Side-chain changes in an antibody Fv directed at an MpsC domain protein

The target was a Na+-translocating membrane potential-generating system MpsC domain-containing protein from an unclassified Candidatus Epulonipiscium, possibly a single domain of it.

Target sequence: MKREIKKVAKMVDEITTFFLEFQAQEVKVNIFTYKDRIVITASAKKLKKSEKAVRRLKQYLSYPRAHEMEEYYWALTGESECEEGLAIVGTMVDEASIDYDDEHIDIHLTRLIGKR

The site spanned a helix from Arg55 to Ser62, the loop after it, and neighboring strands that included Asp94 to Tyr100 and His104 to Thr110. The helix carried several positive charges and the strands several negative ones. The binder was an antibody Fv with heavy (HC) and light (LC) chains.

Starting design: VH: QVQLQQPGTELVKPGASVKLSCKASGYTFPYYPIHWVKQRPGQGLEWIGHIREDNGRTNYNEKFKRMATLTVDKSSSTAYMQLSSLTSEDSAVYYCARANDRSPFALAYWGQGTSVTVSS VL: EIQMTQTTSSLSASLGDRVTISCRASQDIEIALNWYQQKPDGTVKLLIYYAKNLHSGVPSRFSGSGSGTDYSLTISNLEQEDIATYFCQQDVTKPYTFGGGTKLEIK

The predicted pose of the binder on its target:
Amino acid sequence: MKREIKKVAKMVDEITTFFLEFQAQEVKVNIFTYKDRIVITASAKKLKKSEKAVRRLKQYLSYPRAHEMEEYYWALTGESECEEGLAIVGTMVDEASIDYDDEHIDIHLTRLIGKR
Amino acid sequence: QVQLQQPGTELVKPGASVKLSCKASGYTFPYYPIHWVKQRPGQGLEWIGHIREDNGRTNYNEKFKRMATLTVDKSSSTAYMQLSSLTSEDSAVYYCARANDRSPFALAYWGQGTSVTVSS
Amino acid sequence: EIQMTQTTSSLSASLGDRVTISCRASQDIEIALNWYQQKPDGTVKLLIYYAKNLHSGVPSRFSGSGSGTDYSLTISNLEQEDIATYFCQQDVTKPYTFGGGTKLEIK
């Protein structure tokens, strides 16, 4: 329970850090807690180098689901560059969706609860 | 599992409009874009655009922007594409598709396609 | 917009053969390339995403490779069910364009 809350907070931290390092003018994050899953949505406006940002998101969010033991190590070591922070997020989620246009990058992340 | 249901055929007169449907089922949280793809007989595939089921945000291939309008009805989990001012070049099969869980733009789930015939 | 070229429009091979279908992009697409199979009845399935990742449920005789502008789909040990048209698609930038397709026939 406490560890689950901290993992969700870590994902929000890394996503927010990533968007702000790309100088987004606005970042919105929503967290939806369901009985069987946690859904995080994030939207960022008018990033610098938005094409590079999308490539980074694809690279790290499309890769394999969690090796849960690795998450503990990453959480304990603290700070990392935004690229490495996205890798941690990628290991914590089961599904990821990215959508973008000239104005926005939007992501949707799903973490299934239990049976890991 | 994930299914996208489309009607089989539509017959339309030149200059008219048609509204194609794509009913999504088999997943609980509709945060995935629904894409639309055109295929003329014996030809390749053209990406028309996509729409987010959750917020209605659209993105279009500029080629189709003047004649295609994408909408969603969240309550019925149905995406729509309206095609306007149809000509014989618009006779094609129109597919809807949903993205992969792991690659957000790879189209993992496809409808059966709706065959649109534009004739006098 | 990025043009996707499949120079071979039709390909004929025997059961058990190994075939390679090529796809070229007009600019670097950074492995953001998908492969689709369309059966004669019109049914479309995703085979490969991100150039080399096998989609769930796709037989391991399918594989993808390539980088930059040049990509390939390889089918080893061809089976009768592999009669189809194969399309590549880039998803690096909108509009997400498809190749013209390669029709595979088995003798």
């Amino acid at each position: 329970m406490k560890r689950e809350i901290k993992k969700v907070a870590k994902m929000v931290d890394e996503i927010t850090t990533f968007f702000l390092e790309f100088q987004a003018q606005e970042v919105k994050v929503n967290i939806f807690t369901y009985k069987d899953r946690i859904v995080i949505t994030a939207s960022a406006k008018k990033l610098k180098k938005s094409e590079k940002a999308v490539r980074r998101l694809k690279q790290y969010l499309s890769y394999p689901r969690a090796h849960e033991m690795e998450e503990y190590y990453w959480a304990l070591t603290g700070e990392s560059e935004c690229e490495e922070g996205l890798a941690i997020v990628g290991t914590m989620v089961d599904e990821a969706s990215i959508d973008y246009d000239d104005e926005h990058i939007d992501i949707h992340l799903t973490r299934l609860i239990g049976k890991r | 599992q994930v299914q996208l249901q489309q009607p089989g055929t539509e017959l339309v007169k030149p200059g008219a409009s048609v509204k194609l449907s794509c009913k999504a089922s088999g997943y609980t949280f509709p945060y995935y874009p629904i894409h639309w793809v055109k295929q003329r007989p014996g030809q390749g595939l053209e990406w028309i655009g996509h729409i987010r089921e959750d917020n209605g945000r659209t993105n279009y291939n500029e080629k189709f922007k003047r004649m295609a309008t994408l909408t969603v009805d969240k309550s019925s989990s149905t995406a729509y594409m309206q095609l306007s001012s149809l000509t014989s070049e618009d006779s094609a099969v129109y597919y809807c598709a949903r993205a992969n869980d792991r690659s957000p733009f790879a189209l993992a789930y496809w409808g059966q396609g709706t065959s649109v015939t534009v004739s006098s | 917009e990025i043009q996707m070229t499949q120079t071979t429009s039709s390909l004929s091979a025997s059961l058990g053969d190994r075939v390679t279908i090529s796809c070229r992009a007009s600019q670097d697409i950074e492995i953001a390339l998908n492969w689709y199979q369309q059966k004669p009845d019109g049914t479309v399935k995703l085979l490969i995403y991100y150039a080399k990742n096998l989609h769930s449920g796709v037989p391991s005789r399918f594989s993808g490779s390539g980088s930059g502008t040049d990509y390939s789909l390889t089918i080893s040990n061809l089976e009768q069910e592999d009669i189809a048209t194969y399309f590549c698609q880039q998803d690096v930038t909108k509009p997400y364009t498809f190749g013209g397709g390669t029709k595979l026939e088995i003798k």

Numbering is sequential along each chain rather than by an antibody scheme, and residues without HC or LC belong to the target. All structures and binding effects were computed, not measured, and may be mistaken. Each variant was made from the running best, initially the starting design, and compared with it.

1. HC R52Y/R102K changed two arginines. HC Arg52, in CDR-H2, had packed against Asp99, and HC Arg102, in CDR-H3, had hydrogen-bonded through its backbone to Ser62. Grafting the pair onto the running best improved its predicted grip on the target, and both changes were kept. HC Tyr52 lay against Ile98 and Asp99 and hydrogen-bonded to the Ile98 backbone. HC Lys102 packed among Ser62, Val93, Asp94 and Glu95 and bonded to the backbones of Leu61, Ser62, Tyr63, Gly90 and Val93. HC Arg57 also gained a salt bridge to Asp99. Lysine's compact ammonium group may have fitted among the carbonyls at the end of the helix better than arginine's broad guanidinium, although the credit could not be divided between the changes.

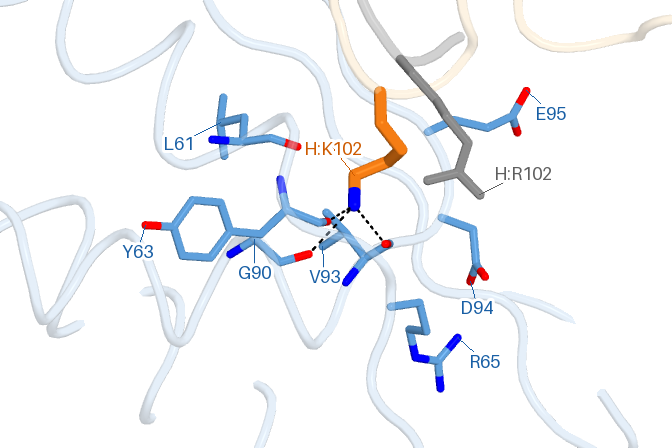
HC R102K is shown near target Leu61, Tyr63, Gly90 and Val93, with the old side chain gray, the new one orange and target residues blue, as in all close-ups. The close-ups each come from a single predicted structure, whose polar contacts are dashed; only those that persist from model to model count as bonds in the text.

2. LC Y96L replaced a CDR-L3 tyrosine that had hydrogen-bonded to Tyr100. The change likely disfavored complex formation, according to the prediction, and was discarded. LC Leu96 made no lasting contact with the target. Leucine is shorter and has no hydroxyl, so the loss of reach and hydrogen bonding probably explained the result.

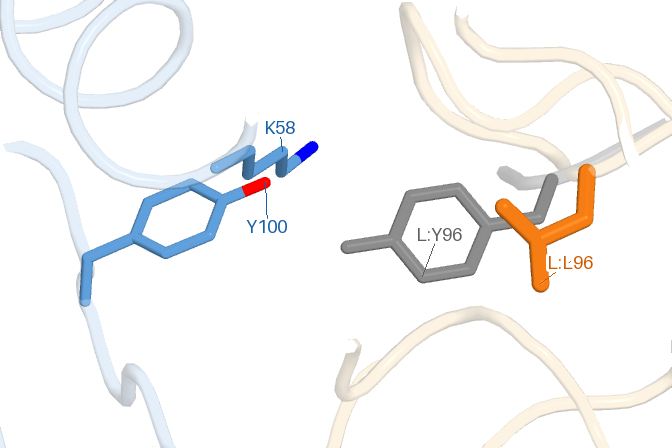
LC Y96L is shown with target Lys58 and Tyr100.

3. HC Y32T/R57F altered two residues facing the strands. HC Tyr32, in CDR-H1, had packed on and hydrogen-bonded to Glu95. HC Arg57, in CDR-H2, had formed salt bridges with Asp99 and Asp106 and a hydrogen bond with His104. Computed against the running best, the outcome was strongly negative for binding, and the pair was dropped. No reliable binding arrangement emerged. Threonine was probably too short to reach Glu95, and phenylalanine offered the aspartates no countercharge; either loss could have been responsible.

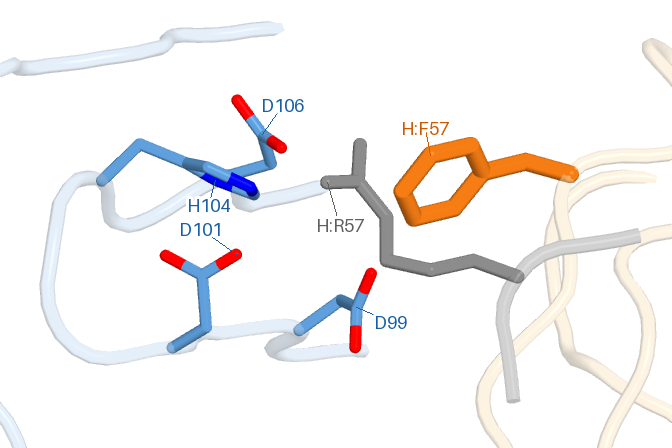
HC R57F is shown with target Asp99, Asp101, His104 and Asp106.

4. HC Y31F/LC Y96R replaced a tyrosine in each chain. HC Tyr31, in CDR-H1, had rested on His108 and bonded through its backbone to Ser97, while LC Tyr96 had bonded to Tyr100. Grafting these changes onto the running best greatly loosened its predicted grip, and neither was retained. The complex could not be modelled with confidence. Arginine may have been a poor substitute for the neutral ring at LC 96, particularly with Lys58 nearby, but its effect was not isolated.

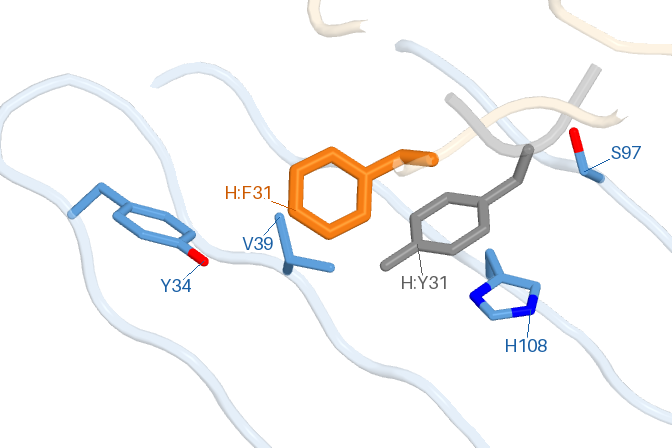
HC Y31F is shown with target Tyr34, Val39, Ser97 and His108.

5. HC K102V exchanged the lysine that had bonded to the target backbone around Leu61, Tyr63, Gly90 and Val93. The change was predicted to disfavor complex formation severely and was rejected. It left the Fv without a dependable placement on the target. Valine is short, branched and unable to donate side-chain hydrogen bonds, so this single change suggested that a long, positively charged residue here anchored the interface.

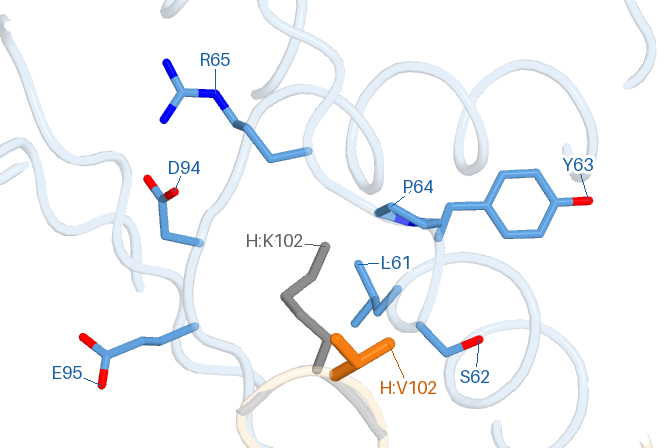
HC K102V, laid onto the earlier design's pose, is shown near target Leu61, Ser62, Tyr63, Asp94 and Glu95.

6. LC K94R changed a CDR-L3 lysine that had packed against Tyr100 and hydrogen-bonded to its backbone. The computed outcome was positive for binding, and the variant became the running best. LC Arg94 made the same contacts, while HC Phe29 gained packing on Ala96. A flat guanidinium group can lie well against an aromatic ring, but the contacts themselves did not clearly explain the gain.

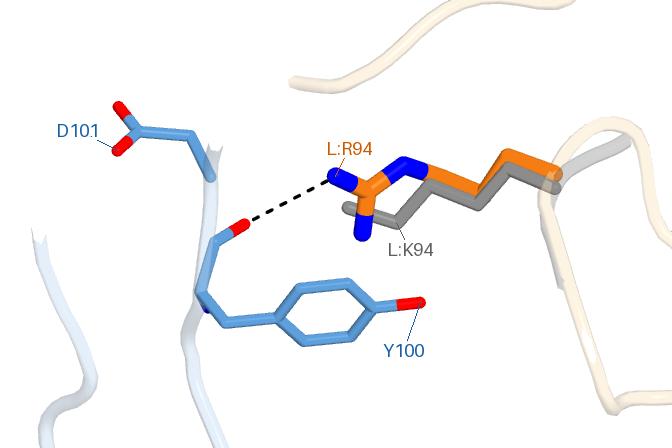
LC K94R is shown with target Tyr100 and Asp101.

7. HC S103R/LC V92L enlarged two residues facing the helix. HC Ser103, in CDR-H3, had only grazed Ser62, and LC Val92, in CDR-L3, had packed on Arg55. Grafting the pair onto the running best sharply weakened its modelled grip, so it was set aside. Both new residues made much the same contacts as the old, yet HC Phe29 lost its packing on Glu95, Ala96 and His108. The added bulk may have shifted the Fv, though the local contacts gave no explanation.

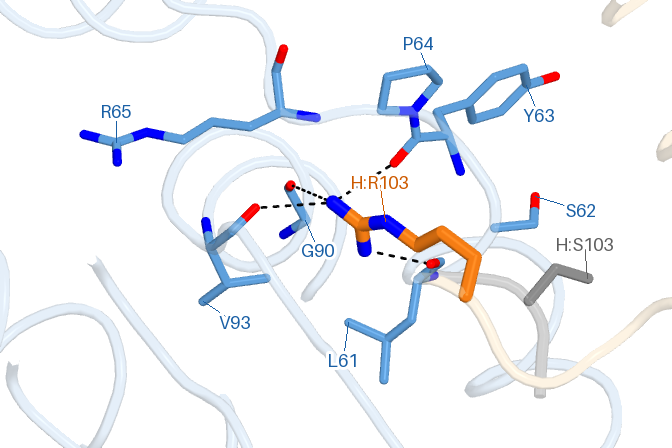
HC S103R is shown near target Leu61, Ser62, Tyr63, Pro64 and Arg65.

8. HC K102P/F105Y made two changes in CDR-H3. HC Lys102 had bonded to the backbone at the end of the helix, and HC Phe105 had packed among Lys58, Ile98 and Tyr100. The pair was expected to disfavor complex formation heavily and was not kept. No trustworthy model of the complex resulted. Proline, like valine, lacks the ammonium group, and it also constrains the loop. That could have sufficed, so little was learned about tyrosine at HC 105.

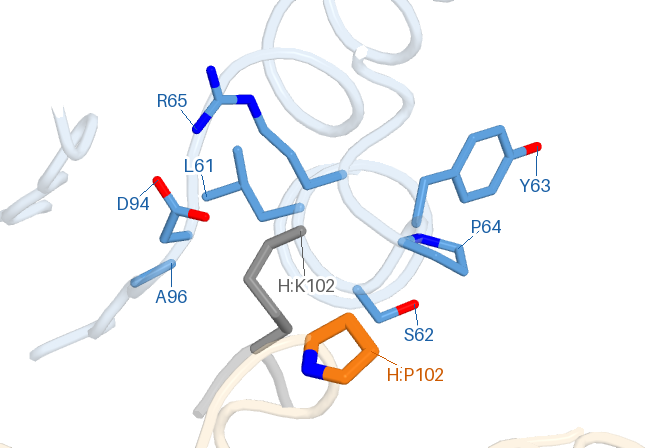
HC K102P, laid onto the earlier design's pose, is shown near target Leu61, Ser62, Tyr63 and Asp94.

9. HC D101M/LC Y96R altered both third CDRs. HC Asp101 had bonded backbone to backbone with Ala96 while lying close to the like charge of Glu95, and LC Tyr96 had bonded to Tyr100. Computed against the running best, the result was markedly negative for binding, and both changes were discarded. The binding geometry was uncertain. Removing a charge repulsion might have been expected to help, but the variant shared LC Y96R with variant 4, making that change a plausible common cause and leaving methionine's own effect unknown.

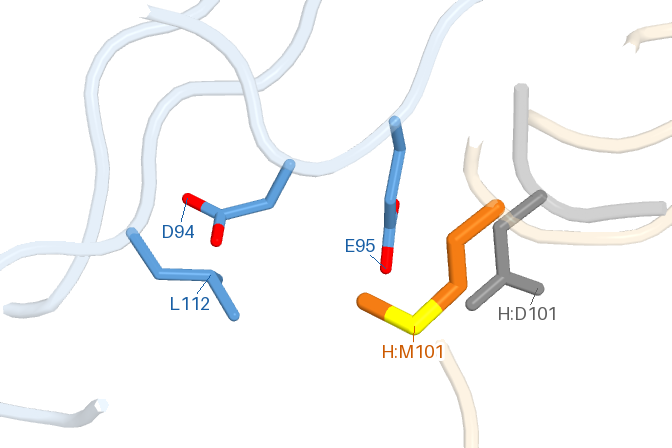
HC D101M is shown with target Asp94, Glu95 and Leu112.

10. HC F29I/Y31F changed two aromatic residues in CDR-H1. HC Phe29 had covered Glu95, Ala96, Ser97, His108 and Thr110, and HC Tyr31 had contacted Ser97 and His108. Grafting the pair onto the running best loosened its predicted grip, and it was dropped. HC Ile29 merely brushed Val39, while HC Phe31 stayed on His108 but lost the backbone bond to Ser97. New contacts elsewhere, including a hydrogen bond from HC Asn55 to Asp99, did not compensate. Isoleucine probably covered the strand surface less well than a flat ring, although either change could have contributed.

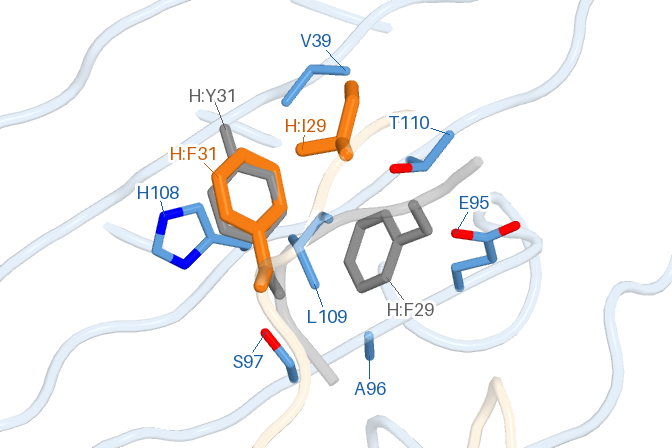
HC F29I/Y31F is shown near target Val39, Glu95, Ala96, Ser97, His108 and Thr110.

11. LC A32F/D91P changed two residues near the helix. LC Ala32, in CDR-L1, had made no persistent target contact, and LC Asp91, in CDR-L3, had bonded through its backbone to Lys58. The pair likely favored complex formation, as modelled, and was carried forward. LC Phe32 packed on Arg55, Lys58 and Gln59, and LC Pro91 preserved the backbone bond. LC Ile31 gained contact with Gln59 as LC Tyr50 lost it. The new ring probably filled unused space along the hydrocarbon stems of these polar side chains, and proline may have stiffened its loop, but neither was tested alone.

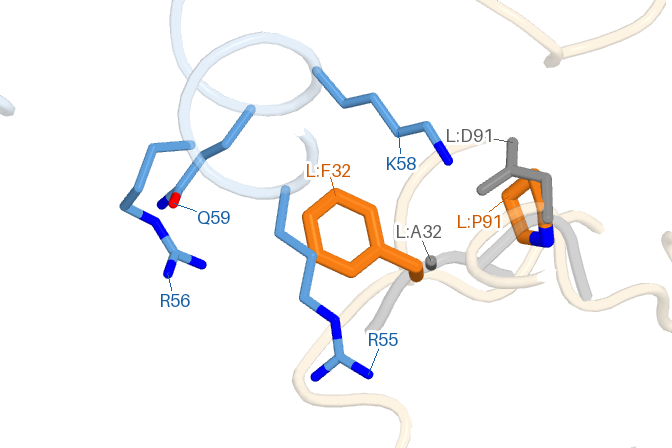
LC A32F/D91P is shown with target Arg55, Arg56, Lys58 and Gln59.

12. HC R57L/LC R94L replaced two arginines with leucine. HC Arg57 had engaged Asp99, His104 and Asp106, and LC Arg94 had packed on Tyr100 and bonded to its backbone. The computed outcome was very unfavorable for binding, and the running best stood. The Fv could not be placed convincingly. Leucine supplies neither charge nor side-chain hydrogen bonds. Together with variant 3, this suggested that the acidic patch needed a positive partner, although both variants carried a second change.

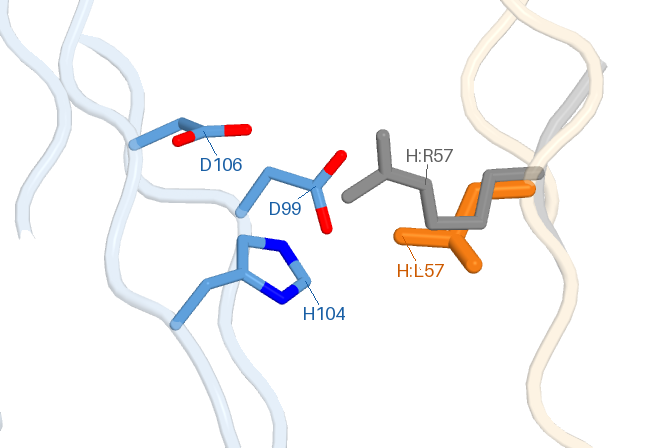
HC R57L, laid onto the earlier design's pose, is shown with target Asp99, His104 and Asp106.

13. HC T28S/LC Y50H shortened two side chains. HC Thr28, in CDR-H1, had touched Arg37 only lightly, and LC Tyr50, in CDR-L2, had packed against Lys58 and Ser62. Grafting the pair onto the running best greatly loosened its predicted grip, and it was rejected. HC Ser28 had no steady partner, and LC His50 traded the packing for a hydrogen bond to Ser62. The backbone bond between HC Lys102 and Ser62 also disappeared, as did the contact of LC Ile31 with Gln59. Weaker packing on the helix seemed the likelier cause, though the changes were not separated.

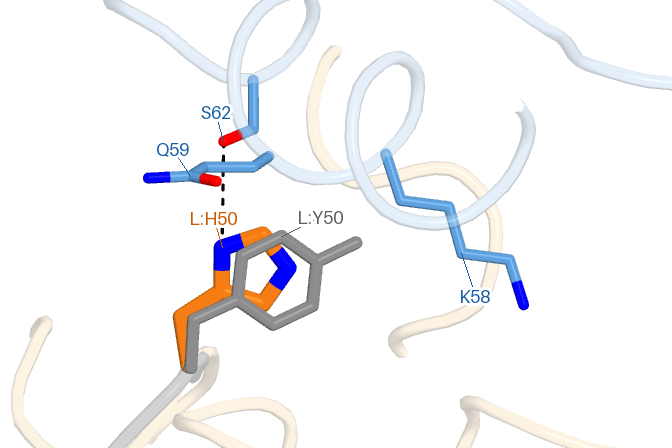
LC Y50H is shown with target Lys58, Gln59 and Ser62.

14. HC F29Y/Y31W enlarged two CDR-H1 rings. HC Phe29 had packed on Glu95, Ala96, His108 and Thr110, and HC Tyr31 had contacted Ser97 and His108. The pair was predicted to leave complex formation essentially unaffected and was not adopted. HC Tyr29 moved to Arg37, while HC Trp31 kept both of its predecessor's contacts. This edge of the interface apparently accepted different aromatic residues, provided that the two changes had not simply offset each other.

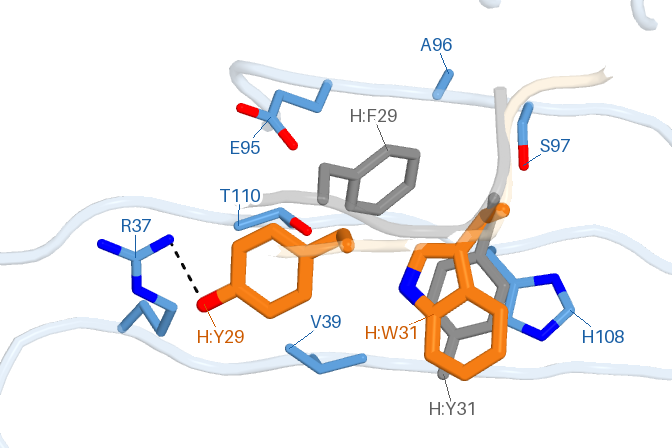
HC F29Y/Y31W is shown near target Arg37, Glu95, Ala96, Ser97, His108 and Thr110.

The best design overall was variant 11, carrying HC R52Y/R102K and LC A32F/D91P/K94R. Its interface was modelled with confidence, and its predicted binding was far better than that of the starting design.

Final design: VH: QVQLQQPGTELVKPGASVKLSCKASGYTFPYYPIHWVKQRPGQGLEWIGHIYEDNGRTNYNEKFKRMATLTVDKSSSTAYMQLSSLTSEDSAVYYCARANDKSPFALAYWGQGTSVTVSS VL: EIQMTQTTSSLSASLGDRVTISCRASQDIEIFLNWYQQKPDGTVKLLIYYAKNLHSGVPSRFSGSGSGTDYSLTISNLEQEDIATYFCQQPVTRPYTFGGGTKLEIK

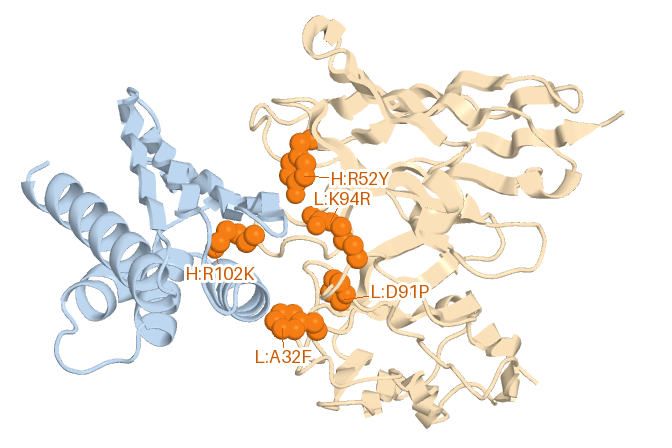
The whole final complex is shown with the target pale blue, the binder pale orange and the side chains that differ from the start as orange spheres.

For this target, the predictions favored positive side chains at three places: lysine at HC 102 among the backbone groups at the end of the helix, arginine at HC 57 beside Asp99 and Asp106, and arginine at LC 94 against Tyr100. Aromatic residues supplied much of the rest. LC Phe32, LC Tyr50 and HC Phe105 covered the helix around Lys58, HC Tyr52 and rings at HC 29 and 31 covered the strands, and HC Tyr32 and LC Tyr96 hydrogen-bonded to Glu95 and Tyr100. Single changes supported the choices at HC 102, LC 94 and LC 96, while the others rested on paired changes or modelled contacts. The predictions argued against replacing the positive residues with nonpolar ones, shrinking the contacting rings, placing leucine or arginine at LC 96, and adding bulk at HC 103 and LC 92 together.